# Mutations in a nanobody designed against an NlpC/P60 family protein

Target, a bacterial NlpC/P60 family protein: MVIDTALAQLGKPYVWAGAGPNVYDCSGLTQFAYRAAGITLPHSSRMQSTMGVPVDRAHLQPGDLVFYYSPVGHVGIYLGDGLMVHAPTSGDVVRVASIDMWGYNTARRLV

Starting nanobody, numbered sequentially along the chain: QVQLQESGGGLVQPGGSLRLSCAASGTDHGLDFMGWYRQAPGKERELVASILGKRNRRYAESVEGRFTISRDNVKNTLYLQMNSLKPEDTAMYYCRDLLSLSWGQGTQVTVSS

Modelled complex:
Amino acid sequence: MVIDTALAQLGKPYVWAGAGPNVYDCSGLTQFAYRAAGITLPHSSRMQSTMGVPVDRAHLQPGDLVFYYSPVGHVGIYLGDGLMVHAPTSGDVVRVASIDMWGYNTARRLV
Amino acid sequence: QVQLQESGGGLVQPGGSLRLSCAASGTDHGLDFMGWYRQAPGKERELVASILGKRNRRYAESVEGRFTISRDNVKNTLYLQMNSLKPEDTAMYYCRDLLSLSWGQGTQVTVSS
Repeated sequence: MVIDTALAQLGKPYVWAGAGPNVYDCSGLTQFAYRAAGITLPHSSRMQSTMGVPVDRAHLQPGDLVFYYSPVGHVGIYLGDGLMVHAPTSGDVVRVASIDMWGYNTARRLV
Repeated sequence: QVQLQESGGGLVQPGGSLRLSCAASGTDHGLDFMGWYRQAPGKERELVASILGKRNRRYAESVEGRFTISRDNVKNTLYLQMNSLKPEDTAMYYCRDLLSLSWGQGTQVTVSS
């Protein structure tokens, strides 16, 4: 549910403060996707990074949230096989990317 | 340059089966990141099945147990086997390269009694 909802957003523009259905920022994408599963997330990657239970990078499962920077300023949804879907930055679109992006911080499991 | 061409759509009775094909060229990942989407009239395009790496296959709840995504890397072709078709499955079906975000042109599936 969460992952399929997020992948349906591929190619939609990144817009600061976007939370769907047509444009997204990083935490807006996660908020939109988790709403499909009945889970309400705050529109803030920093706040999202304190929710659920911590997950070691070695034990990531599809659907886990992965967070970047210190302090946290970016979030994506883990897909498996070292990949995430995220809304990366202005001028870009929702896309699949490696979790091996600079600044990996922590991961959280909400379900 | 990614190019995707769907085929195999058609008219089928409820309970019937179809196999969609997506001939791909220009991909650089061996069909490891591919999806099938569909769009019914008046609705948004939705993801129905995906390949996310060598072993990860995902399906929308509405098609799970009825649809199977697969690929043939020798023929560079993605497939969607659709069984137990229902009128609700009527839509234009598109394949998509999930890394380049390229779309195929679509193939129509119509399920009617």

All structures here, and all judgments of whether binding rises, falls or holds, are computed rather than measured.

## CDR2 and the base of CDR3

Trial 1 flags Y59->F as probably indistinguishable in predicted binding from the running best, the starting design. Either ring at this CDR2 position only grazes target D4, so the hydroxyl appears dispensable. Y59 stays.

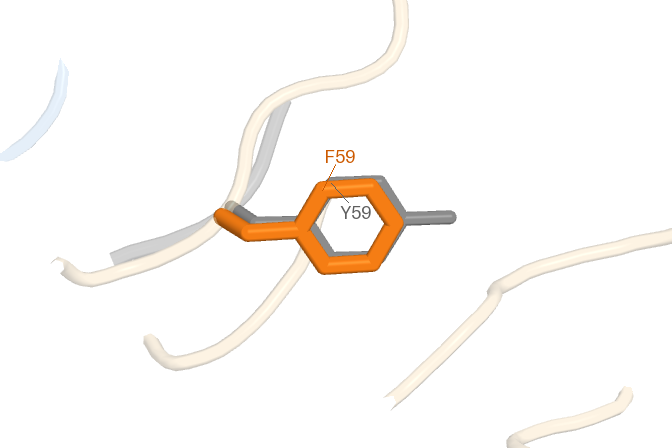
Y59->F, with no target residue near enough to draw; close-ups show old side chains in gray, new ones in orange and target residues in blue. In every panel, a dashed line is a polar contact in that particular model; a bond that most other predictions lack is treated as absent in the text.

In trial 2, variant N56->S gives predicted affinity parity. N56, in CDR2, hydrogen bonds to the backbone of target L79, whereas the shorter serine makes no lasting contact. That bond seems to contribute little, and the mutation is not kept.

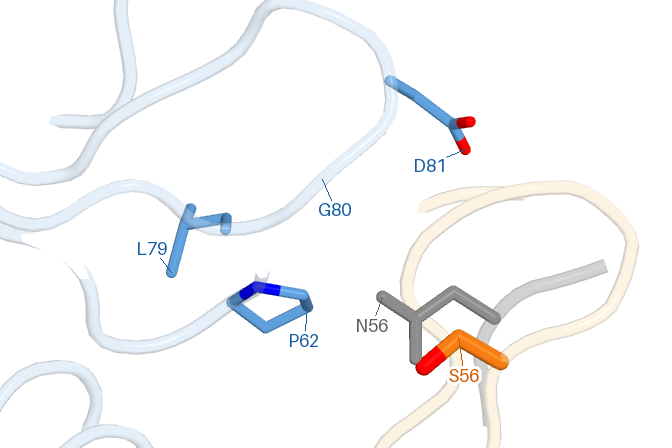
N56->S beside target P62, L79, G80 and D81.

Trial 3 places R96->L in CDR3, likely making a better binder than the running best. The arginine packs against target L10 and hydrogen bonds to its backbone, while the leucine touches L10 only lightly. These contacts do not explain the gain, though removing a charge beside a hydrophobic residue may help. L96 is carried forward.

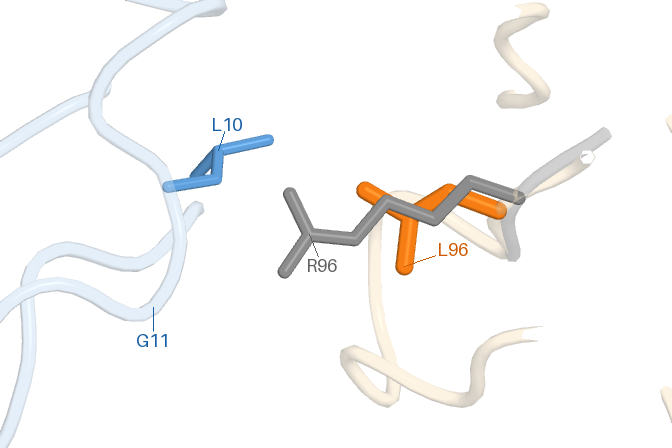
R96->L beside target L10 and G11.

Following L52->H and L99->F in trial 4, the nanobody is predicted to bind far more weakly. L52 in CDR2 packs against target L7, and L99 in CDR3 against target V96, but the variant has no reliable pose. A polar ring may suit L7 poorly, or phenylalanine may crowd V96. The trial cannot separate the two, and both are dropped.

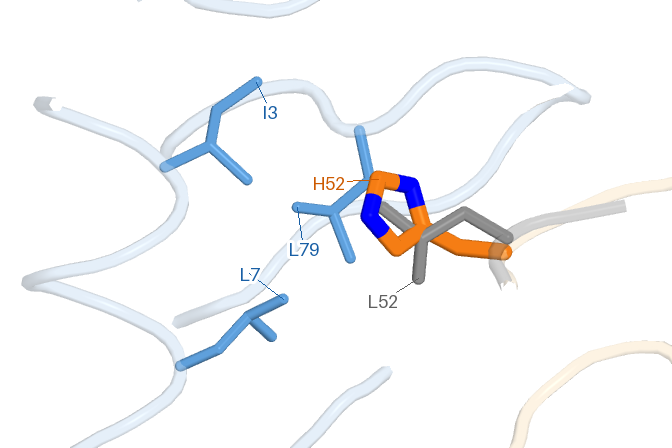
L52->H near target I3, L7 and L79.

The K54->R variant of trial 5 will presumably bind on par with the running best. Both basic side chains in CDR2 merely brush target D81, with no salt bridge despite the opposite charges. K54 stays.

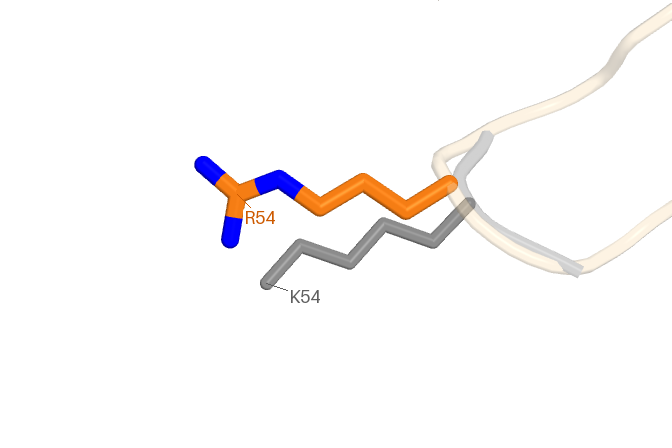
K54->R, with no target residue near enough to draw.

## Around target L7, L10 and V96

Trial 6 flags S50->K with L98->A as probably far looser in binding than the running best. S50 in CDR2 lightly touches target L7, L98 in CDR3 lightly touches target L10 and V96, and the variant cannot be placed with confidence. Lysine may force bulk and charge against the target helix, while alanine removes hydrophobic surface. Either could be responsible, and neither is kept.

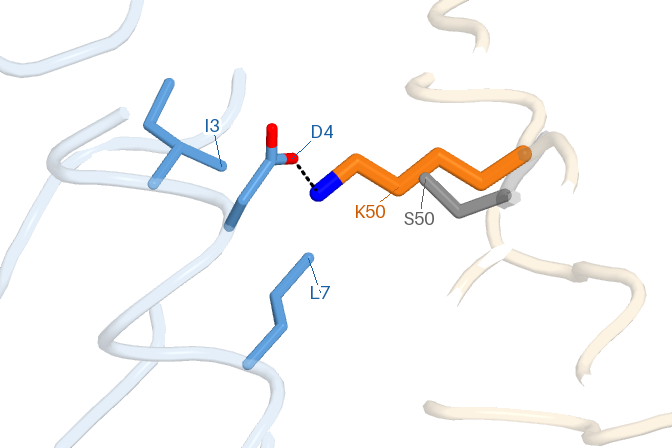
S50->K near target I3, D4 and L7.

In trial 7, variant F33->V with L101->E gives a large predicted affinity loss. F33 in CDR1 rests on target L83, and L101 in CDR3 on target L10 and R95. No dependable pose remains. Glutamate could in principle pair with R95, but it would also bring charge to L10, and valine has less reach than phenylalanine. The pair is rejected, with the cause unresolved.

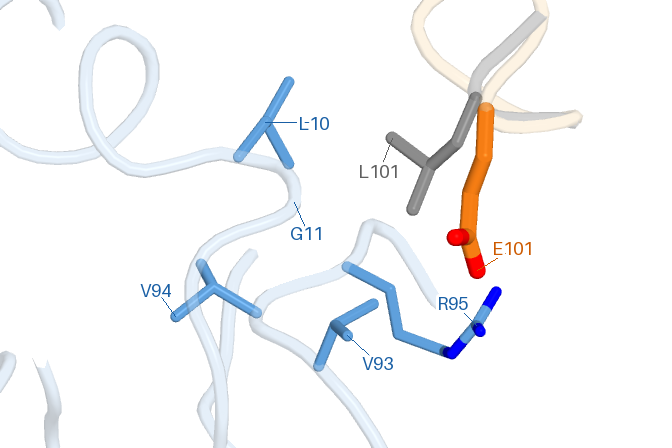
L101->E near target L10, G11, V93, V94 and R95, with the variant laid onto the earlier design's pose.

Trial 8 places L101->Y alone in the nanobody, likely making a far poorer binder. The leucine's packing against target L10 and R95 gives way to an uncertain pose, suggesting that a broad, rigid ring does not fit there. L101 stays.

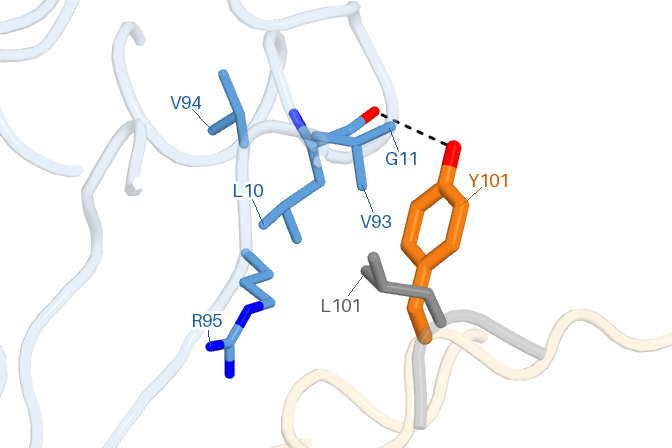
L101->Y near target L10, G11, V93, V94 and R95.

Following L101->W in trial 9, predicted binding is again far weaker, and no convincing pose emerges. Tryptophan offers ample hydrophobic surface, so the space by target L10 and R95 probably selects for size and shape as well. The mutation is discarded.

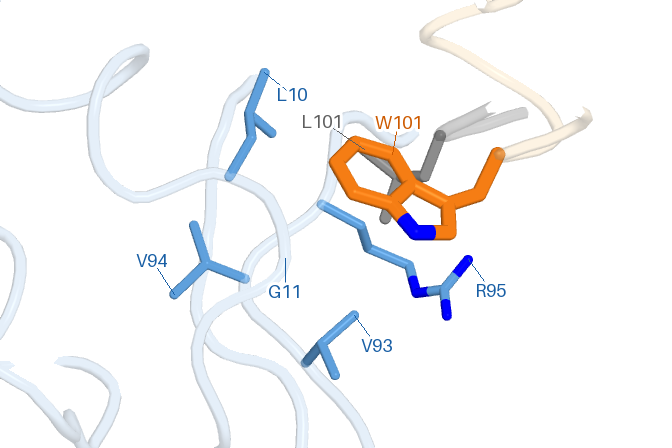
L101->W near target L10, G11, V93, V94 and R95.

The N56->T and L99->T variant of trial 10 will presumably bind about as well as the running best. N56 by now only skims target L79, and threonine there has no steady contact. T99 packs against target V96 as leucine does, so a smaller branched side chain seems adequate. Neither mutation is carried forward.

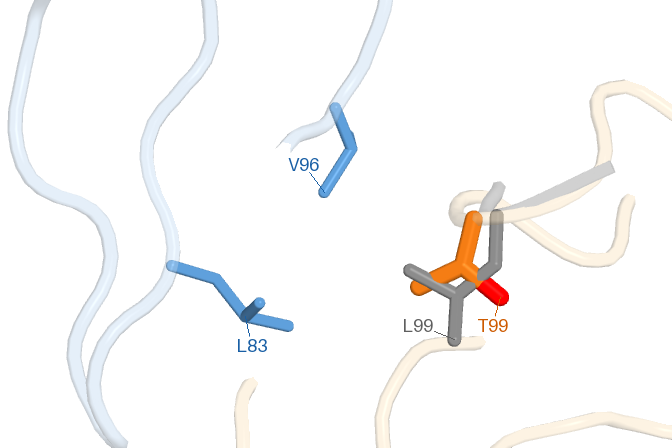
L99->T beside target L83 and V96.

Trial 11 flags L96->V as probably looser in binding than the running best. The light contact with target L10 disappears, and framework L47 stops packing against target D4. Valine is also uncharged, so leucine's advantage probably involves its reach too. L96 stays.

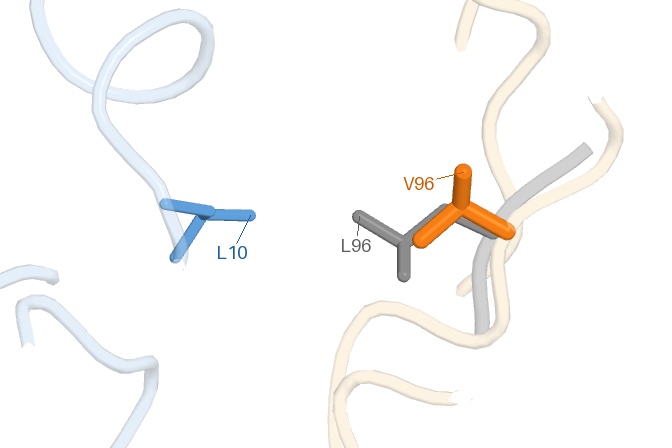
L96->V beside target L10.

## Target D81, L83 and the neighboring CDR3 contacts

In trial 12, variant F33->Y gives a predicted affinity gain. The CDR1 ring keeps its packing against target L83, and now also packs against target D81 and hydrogen bonds to it. Tyrosine plausibly suits this spot because it offers a ring to the leucine and a hydroxyl to the aspartate. Y33 joins L96 in the running best.

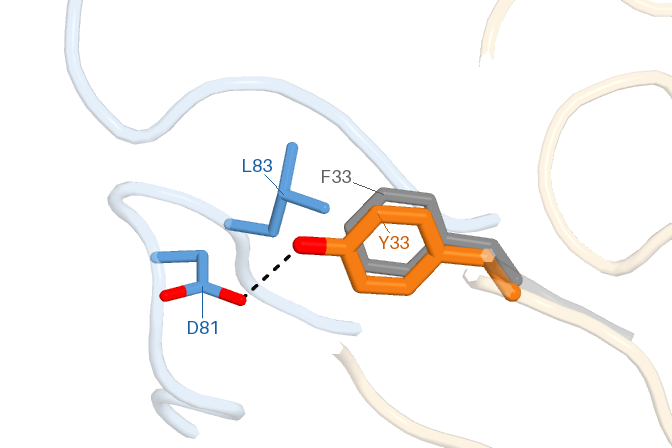
F33->Y beside target D81 and L83.

Trial 13 places L99->F in the nanobody on its own, likely making a poorer binder. Phenylalanine keeps the contact with target V96 and adds target L83, while binder L98 now packs against target L10. The added contacts do not account for the loss, although the ring may be too bulky for a site that accepts leucine or threonine. L99 stays.

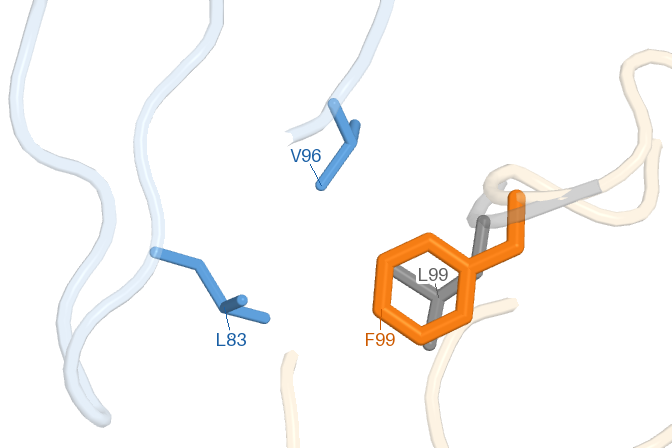
L99->F beside target L83 and V96.

Following Y33->S in trial 14, the nanobody is expected to bind far more weakly. Serine loses the packing and hydrogen bond with target D81 and hardly reaches target L83, and binder R58 stops packing against target D4. A new bond from the binder's K54 backbone to D81 does not compensate. The hydroxyl apparently needs the ring to position it, so Y33 stays.

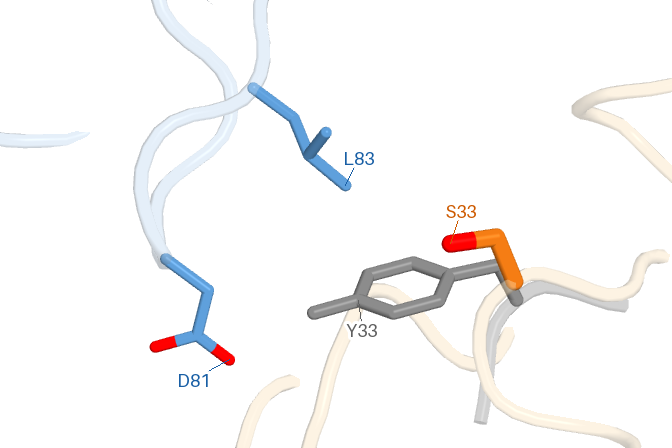
Y33->S beside target D81 and L83.

The G53->N and L98->M variant of trial 15 will presumably bind far more strongly than the running best. In CDR2, N53 hydrogen bonds to target D81, which glycine only grazed. In CDR3, the long, flexible M98 packs against target L7 and L10, where leucine had just light contact with L10 and V96. Binder Y33 also gains packing against target L79 and a hydrogen bond to the backbone of target G80. Neither mutation can be credited alone, and both are carried forward.

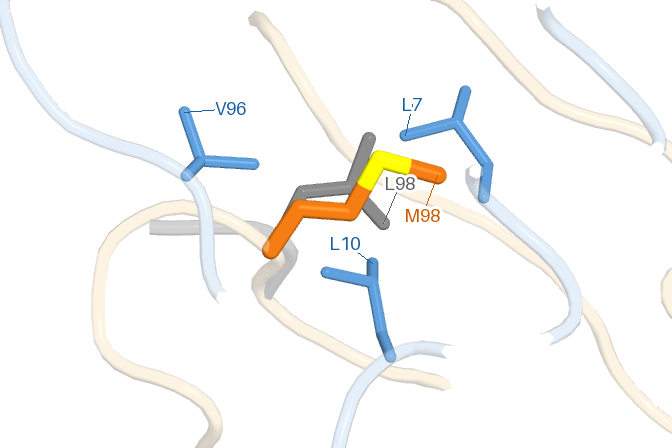
L98->M beside target L7, L10 and V96.

Trial 16 flags Y33->F with N53->G as probably looser in binding than this new running best. The phenyl ring still packs against target L79, D81 and L83, but neither position now hydrogen bonds to D81, and the bond to the target G80 backbone is gone. These polar contacts appear to matter as a group, and both reversions are rejected.

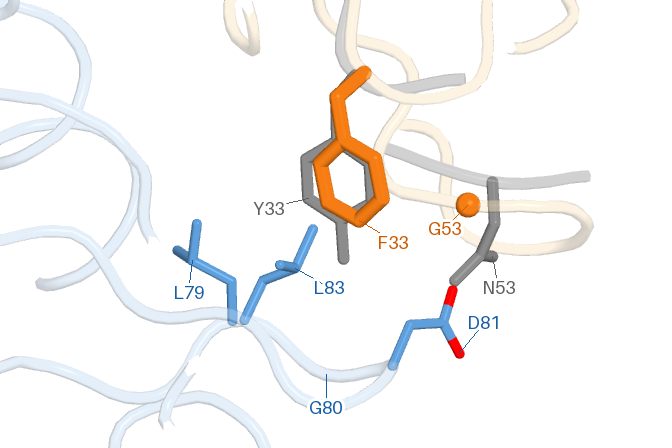
Y33->F and N53->G beside target L79, G80, D81 and L83.

In trial 17, variant Y33->F alone gives a predicted affinity loss. Ring packing persists without the hydrogen bonds to target G80 and D81, and binder D32 now lies close to the like-charged D81. This supports a role for the hydroxyl even with N53 present, but leaves the share of N53 unsettled. Y33 stays.

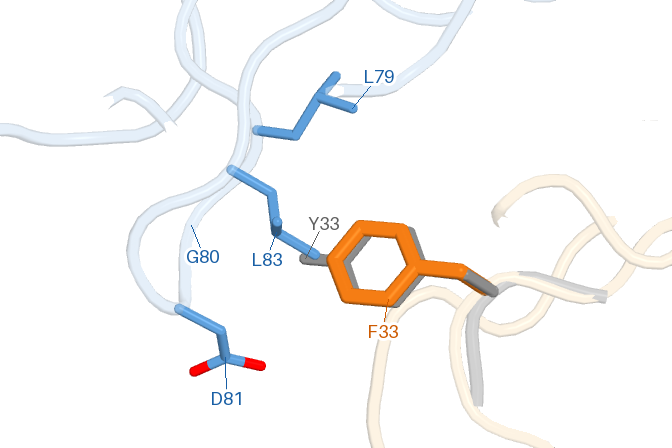
Y33->F beside target L79, G80, D81 and L83.

Trial 18 places L101->G in CDR3, likely making a far poorer binder. Packing against target L10 and R95 vanishes. Binder Y33 also loses its contacts with target L79 and G80, and binder R58 its packing against target D4, while framework Y37 picks up target A8. These distant changes suggest that L101 helps seat the whole nanobody, and it is retained.

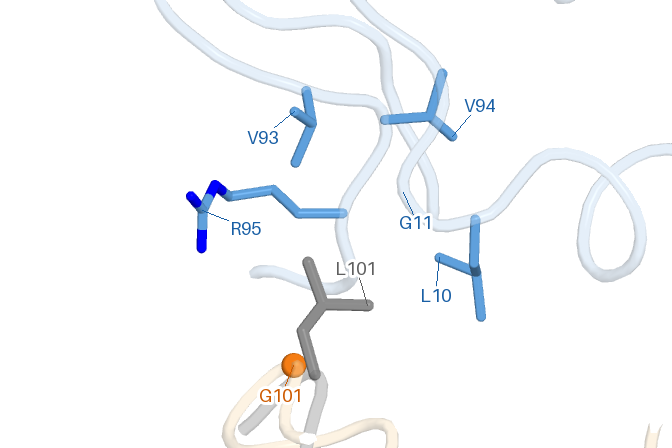
L101->G near target L10, G11, V93, V94 and R95.

## The resulting interface

The best design is that of trial 15, carrying F33->Y, G53->N, R96->L and L98->M. It has a confidently modelled interface and is predicted to bind far more strongly than the starting nanobody.

Its sequence: QVQLQESGGGLVQPGGSLRLSCAASGTDHGLDYMGWYRQAPGKERELVASILNKRNRRYAESVEGRFTISRDNVKNTLYLQMNSLKPEDTAMYYCLDMLSLSWGQGTQVTVSS

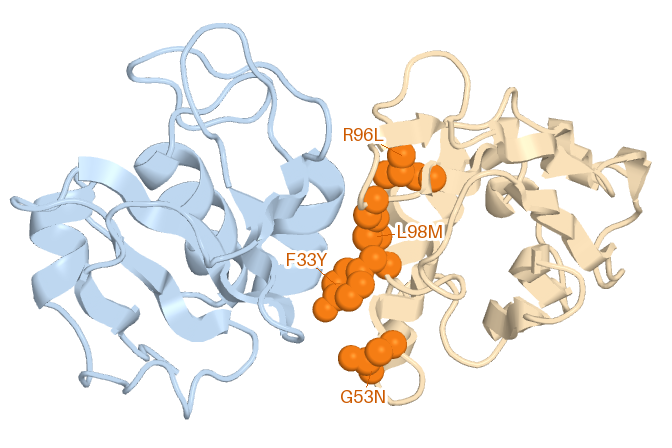
The final complex, with the target in pale blue, the binder in pale orange and the side chains that differ from the start as orange spheres.

The predictions favor aliphatic side chains around target L7 and L10, supplied by binder L52, L96, M98 and L101. Position 101 wants leucine against target L10 and R95, and position 96 prefers leucine to arginine or valine. Against target V96, binder position 99 accepts leucine and apparently threonine.

At target L79, G80, D81 and L83, they favor a tyrosine at binder position 33, combining ring packing with hydrogen bonds, alongside N53 as a further partner for D81. On the target helix, binder R58 forms a salt bridge with D4, L47 packs against D4, L7 and A8, and Y37 bonds to the L7 backbone, though none of these three was mutated. Binder positions 54, 56 and 59 tolerate the conservative swaps tried.

The predictions argue against large rings or glycine at binder position 101, phenylalanine at 99, and removing the ring or hydroxyl at 33. Lysine at 50, histidine at 52, alanine at 98 and glutamate at 101 are also suspect, although each was tried only alongside another mutation.